A binder for this site on a DUF1735 domain-containing protein from Cytophagales faces a mixed surface. Aromatic rings and prolines lie among charged side chains and exposed backbone, so covering the greasy parts risks cutting polar groups off from water. All structures and outcomes here are computed rather than measured, and reflect how a structure prediction model rates each variant's interface.

Target sequence: MKKLLAILIAVGTAFNLTGCLNDDEHYVDFQGAGAIAEIPSSAFYGIADNQSFLASSTPTSYSFNVNIASPNLPSQDIQVALGINQSALNTYNSQNGTAYTLPTAGTYQITTPNVTVKAGTRMAPVTVQISTGSIKPSDLFAIPISITSATGGVTVSGNYATKIIFIKLRNNYEGSYQATGTFTHPTAGARAINEQKTLQTIDLTTSETNFADLGGSGWTMWLKVNADNTVTLTPKGASSTATTQFGENRYDPTTRTFILNYKYPGSGGDRVVTERIKRL

Starting minibinder, 65 residues: SLLDLIYKDKADIIQYGDVILRIFSYKDYDIAAVQFKDEGVTMFRVFIKNKKTGKVTAVLLVDKS

Predicted structure:
């Protein structure tokens, strides 16, 4: 590791000094380098893979690849075994001050706990079925999965052998929206609202976003979509607890648009917000 | 950067389906970069052999460009 870091730094700093071509013979002998079994997505999603799942009455399929990394394609079939690695989750919790737990065995199934990377290929998919019907948005569940062995003299990666799947339910409203409307200050007058904002899941019917254009000030609200598609607004964060709604406040499921009218007191009188928050 | 070197150097290129092996030398090192995609993301598993010692190290690079 320390030599690799020095090599990478030296390569970067030496780039300006020389031509990069070497007239030496361009064959590469990596005999004895070995092959590595790894989970490549752990490198771009990290060991802690946050997965947002839409709540469903049927199991949700989640997949990731095992890769055999070597300079040459495998000359024989490679069997790769996977299993739960509780120690990886314990380490994650300790390092991050979290308390994620493995859900009961009936909640998930690794449907391919043994996969074959066929000779002449590098990858095989691993599939996990996740039953979200009994999971609550407040549950802190994670599924820590590691490569436990590989055949054919293949070494299990030290850094990229583990994927931790965090089960984070999303509601139907989570995502990116365009907010348009008017913010009216009692003394400064009206200004247009025209910005993108994100709705984040709080529970199955409640989402969090910012007041008007006040996201930079920490002014947030919860938007609960009721059974009749009316919307109940609850101020959160730094926002005014005295916020009230007026007029029409509803969600249109056809256009995926929140229509909101609300106001809150302050110096000089009420600030009044009328906005539409439309799914992008 | 190592990623810039992989793209710019004269390399022997060997293709195995959707995987590209790039082989070149740089200074005291022989380098084999296995280019592949996972979930649409271009990645390189790079094997770096020190010509003097014969020691091989391996690095996984993500092309975020």
């Amino acid at each position: 590791m320390k030599k690799l870091l020095a090599i990478l730094i030296a390569v970067g700093t030496a780039f300006n000094l020389t031509g990069c071509l070497n007239d030496d013979e361009h064959y590469v002998d990596f005999q004895g380098a070995g092959a590595i079994a790894e989970i490549p997505s752990s490198a771009f999603y990290g060991i802690a893979d946050n997965q947002s799942f839409l709540a469903s009455s049927t199991p949700t399929s989640y997949s990731f690849n095992v890769n055999i990394a070597s300079p040459n394609l495998p000359s024989q079939d490679i069997q790769v075994a996977l299993g739960i690695n509780q120690s990886a989750l314990n380490t994650y919790n300790s390092q991050n001050g979290t308390a994620y737990t493995l859900p009961t065995a009936g909640t998930y199934q690794i449907t391919t706990p043994n996969v074959t990377v066929k000779a002449g290929t590098r990858m095989a998919p691993v599939t996990v079925q996740i039953s979200t019907g009994s999971i609550k948005p407040s549950d802190l569940f994670a599924i820590p999965i590691s490569i436990t062995s590989a055949t054919g003299g293949v070494t299990v990666s030290g850094n990229y052998a583990t994927k931790i799947i965090f089960i984070k339910l999303r509601n139907n409203y989570e995502g990116s929206y365009q907010a348009t409307g008017t913010f009216t200050h009692p003394t400064a007058g009206a200004r247009a609202i025209n910005e993108q904002k994100t709705l984040q899941t709080i529970d199955l019917t409640t989402s969090e976003t910012n007041f008007a254009d006040l996201g930079g000030s920490g002014w947030t609200m919860w938007l609960k979509v009721n059974a009749d598609n009316t919307v109940t607004l609850t101020p959160k964060g730094a926002s005014s607890t005295a916020t009230t709604q007026f007029g029409e406040n509803r969600y249109d499921p056809t256009t995926r648009t929140f229509i909101l009218n609300y106001k809150y007191p302050g110096s000089g009188g009420d600030r009044v917000v009328t906005e539409r928050i439309k799914r992008l | 950067s190592l990623l810039d070197l992989i793209y710019k150097d004269k390399a022997d290129i060997i293709q195995y389906g959707d995987v590209i092996l790039r082989i070149f030398s740089y200074k005291d090192y022989d380098i084999a970069a296995v280019q592949f995609k996972d979930e649409g993301v271009t990645m390189f598993r790079v094997f770096i052999k020190n010509k003097k010692t014969g020691k091989v190290t391996a690095v996984l690079l993500v092309d975020k460009s």

Each step is compared with the incumbent, the best design up to that point.

What does F47Y do in the binder's fourth strand?

Predicted affinity decreases. F47 rests against target F30, A69, S70 and P71, whereas the tyrosine variant cannot be placed with confidence. The added hydroxyl may be hard to accommodate in this largely nonpolar patch. Phenylalanine stays.

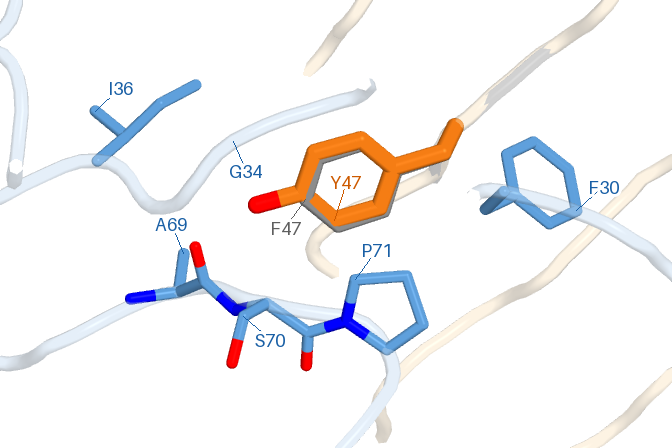
F47Y near target F30, A69, S70 and P71, with the old side chain gray, the new one orange and target residues blue. Dashes in these pictures mark polar contacts in a single prediction; only those that persist from model to model count as bonds in the text.

How do Y29W in the third strand and K51L in a loop fare together?

The modelled interface deteriorates, and both are dropped. Neither original residue touches the target consistently, and the variant has no dependable pose. The contacts neither explain the loss nor single out one replacement.

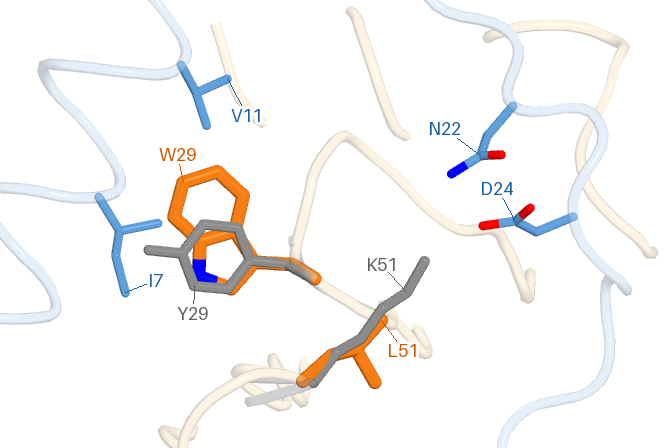
Y29W and K51L, with target I7, V11, N22 and D24.

What about the loop replacement D9M?

It is expected to hurt, so the starting design remains the incumbent. D9 has no stable partner on the target, and exchanging its charge for a nonpolar chain leaves the binder's placement uncertain, for no evident reason.

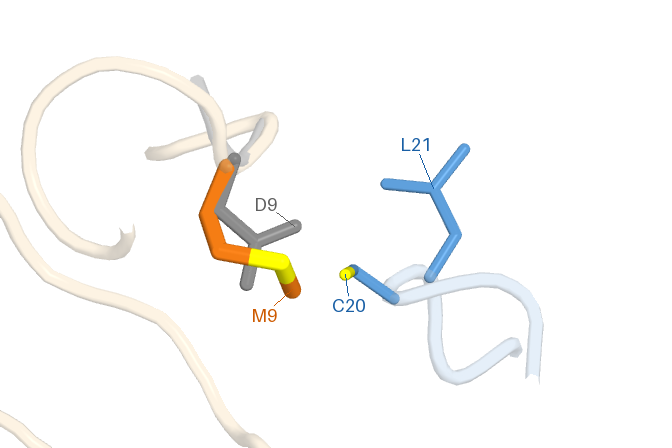
D9M, with target C20 and L21.

And if D9M comes with Y16Q in the first strand?

Predicted affinity increases, and both are carried forward. Binder position 9 still makes no lasting contact. Y16 leans on target L73, and Q16 keeps that contact while adding a hydrogen bond to target R122. The binder also shifts, bringing its D30 against target V28. Since D9M alone is unfavorable, the gain points to glutamine, whose amide plausibly suits the arginine's hydrogen-bond donors.

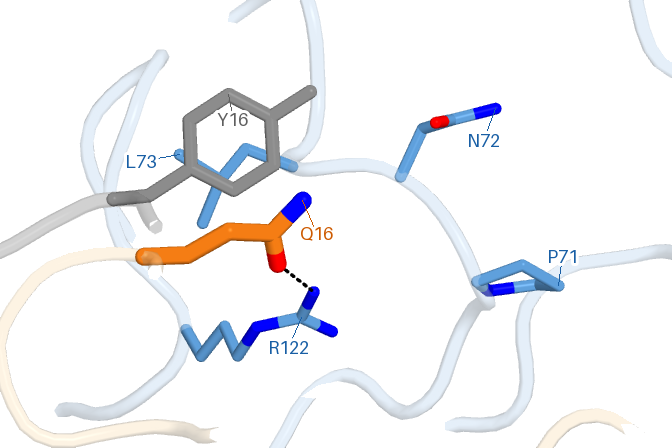
Y16Q, with target P71, N72, L73 and R122.

What happens with V34F in the third strand?

The predicted effect is negative, and valine is retained. V34 only grazes target S70, P71 and R122, which might suggest space to fill, yet the phenylalanine variant finds no reliable pose. The ring is probably too large for the gap.

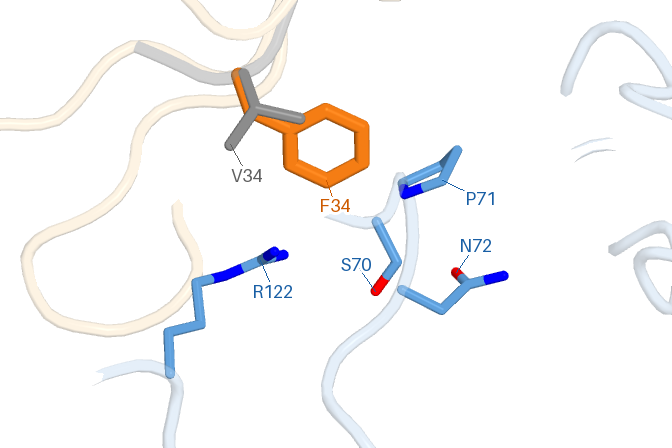
V34F, with target S70, P71, N72 and R122.

How does the design respond to R45Y in the fourth strand?

Predicted affinity is much lower, and the incumbent stands. R45 forms a salt bridge with target E38 and lies against target A69. With tyrosine, no bound arrangement is convincing. The replacement both removes a charge and introduces a rigid ring, and this step cannot separate those effects.

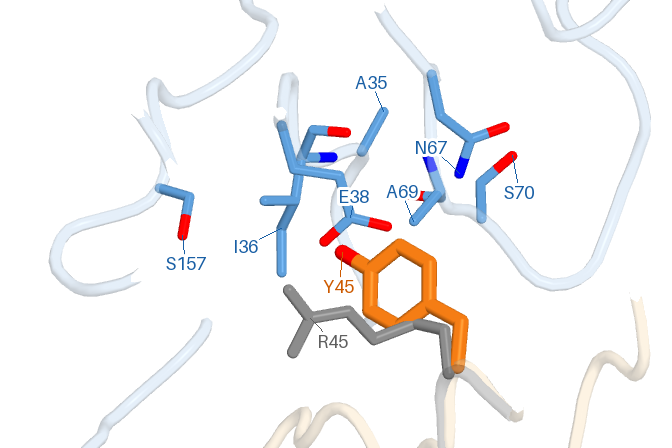
R45Y, with target I36, E38, N67 and A69.

What follows from V19S in the second strand?

The modelled interface improves greatly, and S19 joins the incumbent. Valine simply rests against target R122, while serine hydrogen-bonds to it. As the pose adjusts, binder Q16 gains a hydrogen bond to the backbone of target P71, and binder I23 leaves target V28. A small hydroxyl-bearing side chain appears to match the arginine's polar end better than methyl groups do.

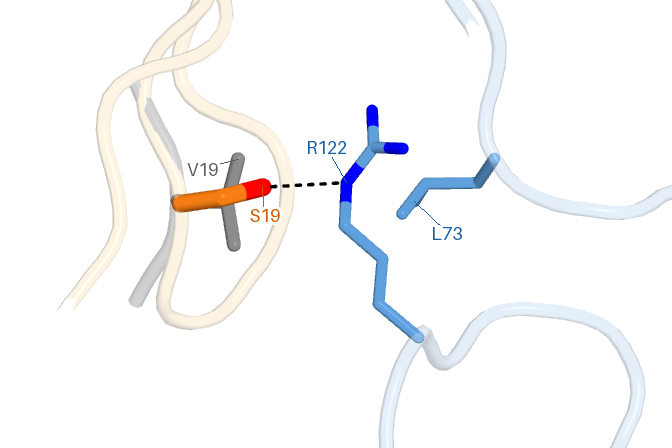
V19S, with target L73 and R122.

Where does pairing L21I in the second strand with E39S in a loop lead?

Predicted affinity decreases sharply, and neither is kept. L21 sits against target P71, but isoleucine, which branches closer to the backbone, only brushes P71 and R122. In the incumbent, E39 contacts target F44 and hydrogen-bonds to target Y45, and the shorter serine holds neither. Binder Q16 also trades its bond to the target's P71 backbone for bonds to N72 and the L73 backbone. Either replacement, or both, could be responsible.

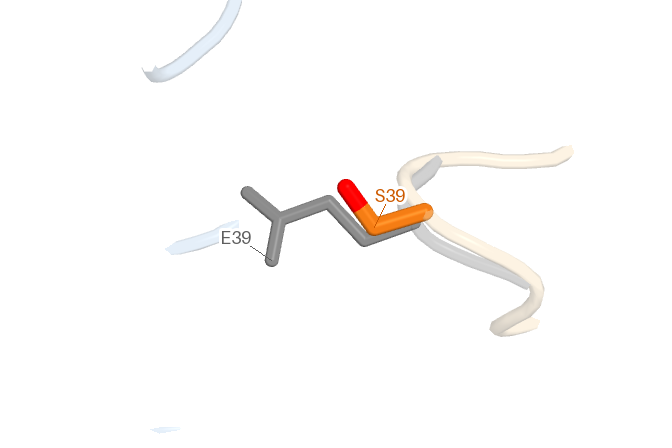
E39S, with no target residue near enough to draw.

Back in the fourth strand, what does R45W bring?

It is expected to hurt badly and is set aside. Arginine's contacts with target E38 and A69 give way to an unresolved pose, as with tyrosine. Both rings may be too bulky here, though both also remove the charge.

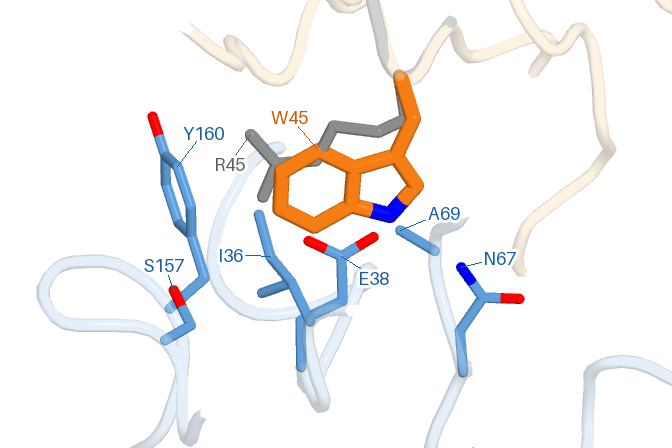
R45W, with target E38, N67, A69 and Y160.

How does R45S compare?

Predicted affinity is higher, and serine is adopted. The salt bridge disappears, leaving only faint contact with target E38, N67 and A69. The binder resettles, with its I23 regaining target V28 and its L21 losing target P71. The salt bridge is thus dispensable in the model, so bulk is the likelier trouble with the aromatic variants. A small residue may let the sheet seat more comfortably.

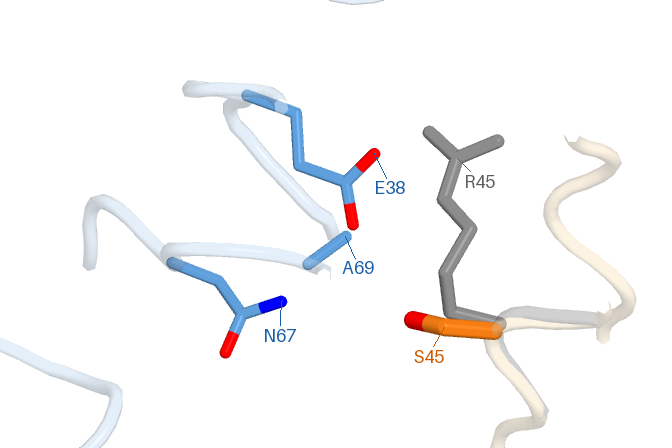
R45S, with target E38, N67 and A69.

What is the effect of F47T, further along that strand?

The modelled interface deteriorates, so F47 remains. Threonine keeps target F30 and P71 but gives up A69 and S70, although binder L21 and A32 meet target P71 in the shifted pose. Together with F47Y, this suggests that the patch prefers a broad ring without a polar tip.

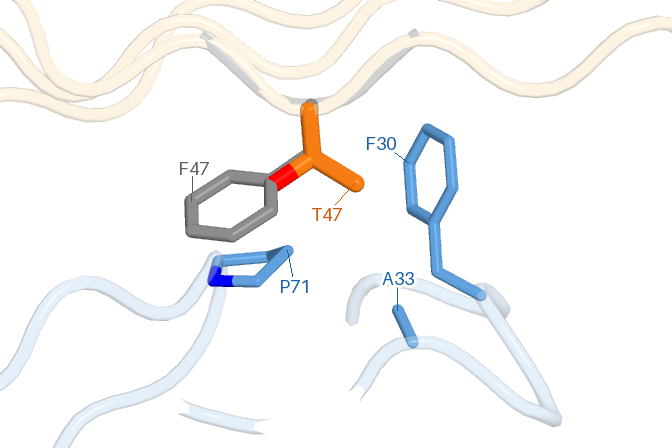
F47T, with target F30, A33 and P71.

What comes of F24N in the second strand?

The predicted effect is strongly negative, and the replacement is discarded. F24 merely skims target H26, and asparagine has no consistent contact. Elsewhere, binder L21 gains target P71 and binder F36 gains target R122, but binder Q16 loses its hold on target P71, L73 and R122. F24 may support the binder's fold or orientation, and so matter at a distance.

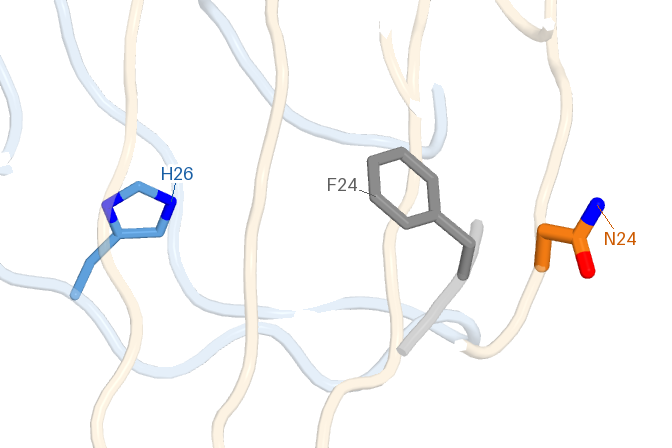
F24N, with target H26.

How does V59L fare in the fifth strand?

Predicted affinity is essentially unchanged. Neither valine nor the slightly larger leucine engages the target steadily, which fits a neutral result. The incumbent keeps V59.

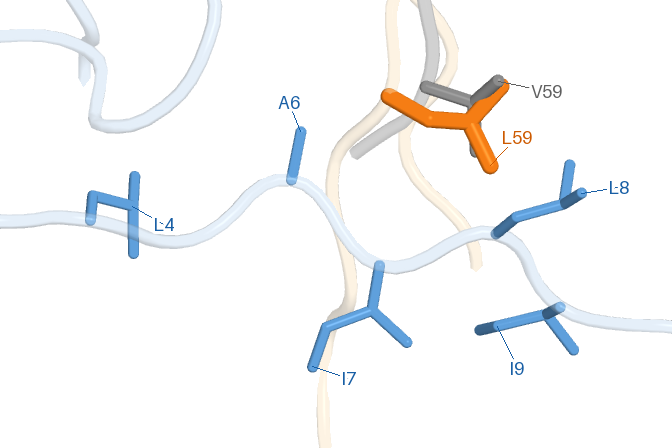
V59L, with target L4, I7, L8 and I9.

And D30E in the third strand?

The modelled interface holds about level, and D30 stays. Aspartate lies against target V28 and F30, while the longer glutamate touches them only lightly. A shift brings binder V56 onto target F30, perhaps offsetting that loss.

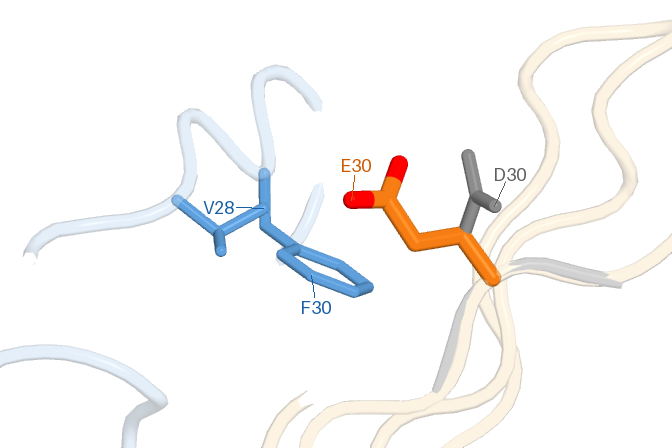
D30E, with target V28 and F30.

Which design ranks highest overall?

It carries D9M, Y16Q, V19S and R45S. Its interface is confidently modelled, and its predicted affinity is far higher than the starting design's.

Final sequence: SLLDLIYKMKADIIQQGDSILRIFSYKDYDIAAVQFKDEGVTMFSVFIKNKKTGKVTAVLLVDKS

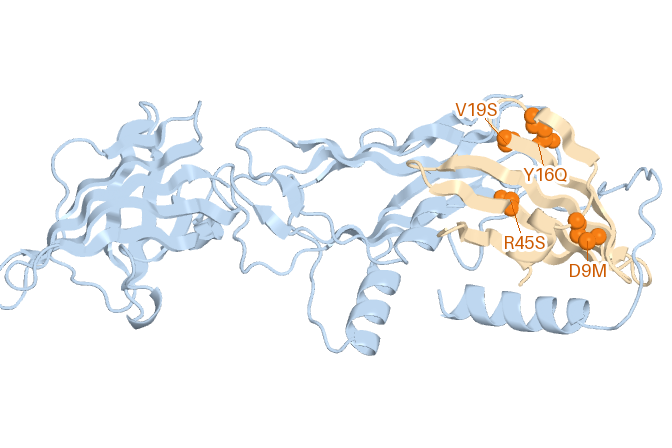
The final complex, with the target pale blue, the binder pale orange and side chains that differ from the start as orange spheres.

What, then, does this target want from a binder?

The predictions favor neutral hydrogen-bonding partners for target R122, namely glutamine at binder position 16 and serine at 19. They also favor phenylalanine at 47, spanning target F30 and the A69 to P71 stretch, and a small serine at 45, even at the cost of a salt bridge.

Other modelled contacts go untested. Binder F36, V41, M43, L60 and V62 form a nonpolar cover over the region around target P40, A43 and F44. Binder D38 hydrogen-bonds to target N65 and the S41 backbone, and binder K49 to the backbone of target D29.

On the binder, the predictions argue against aromatic bulk at 34 or 45, tyrosine or threonine at 47, L21I combined with E39S, and asparagine in place of F24, however little that ring touches the target.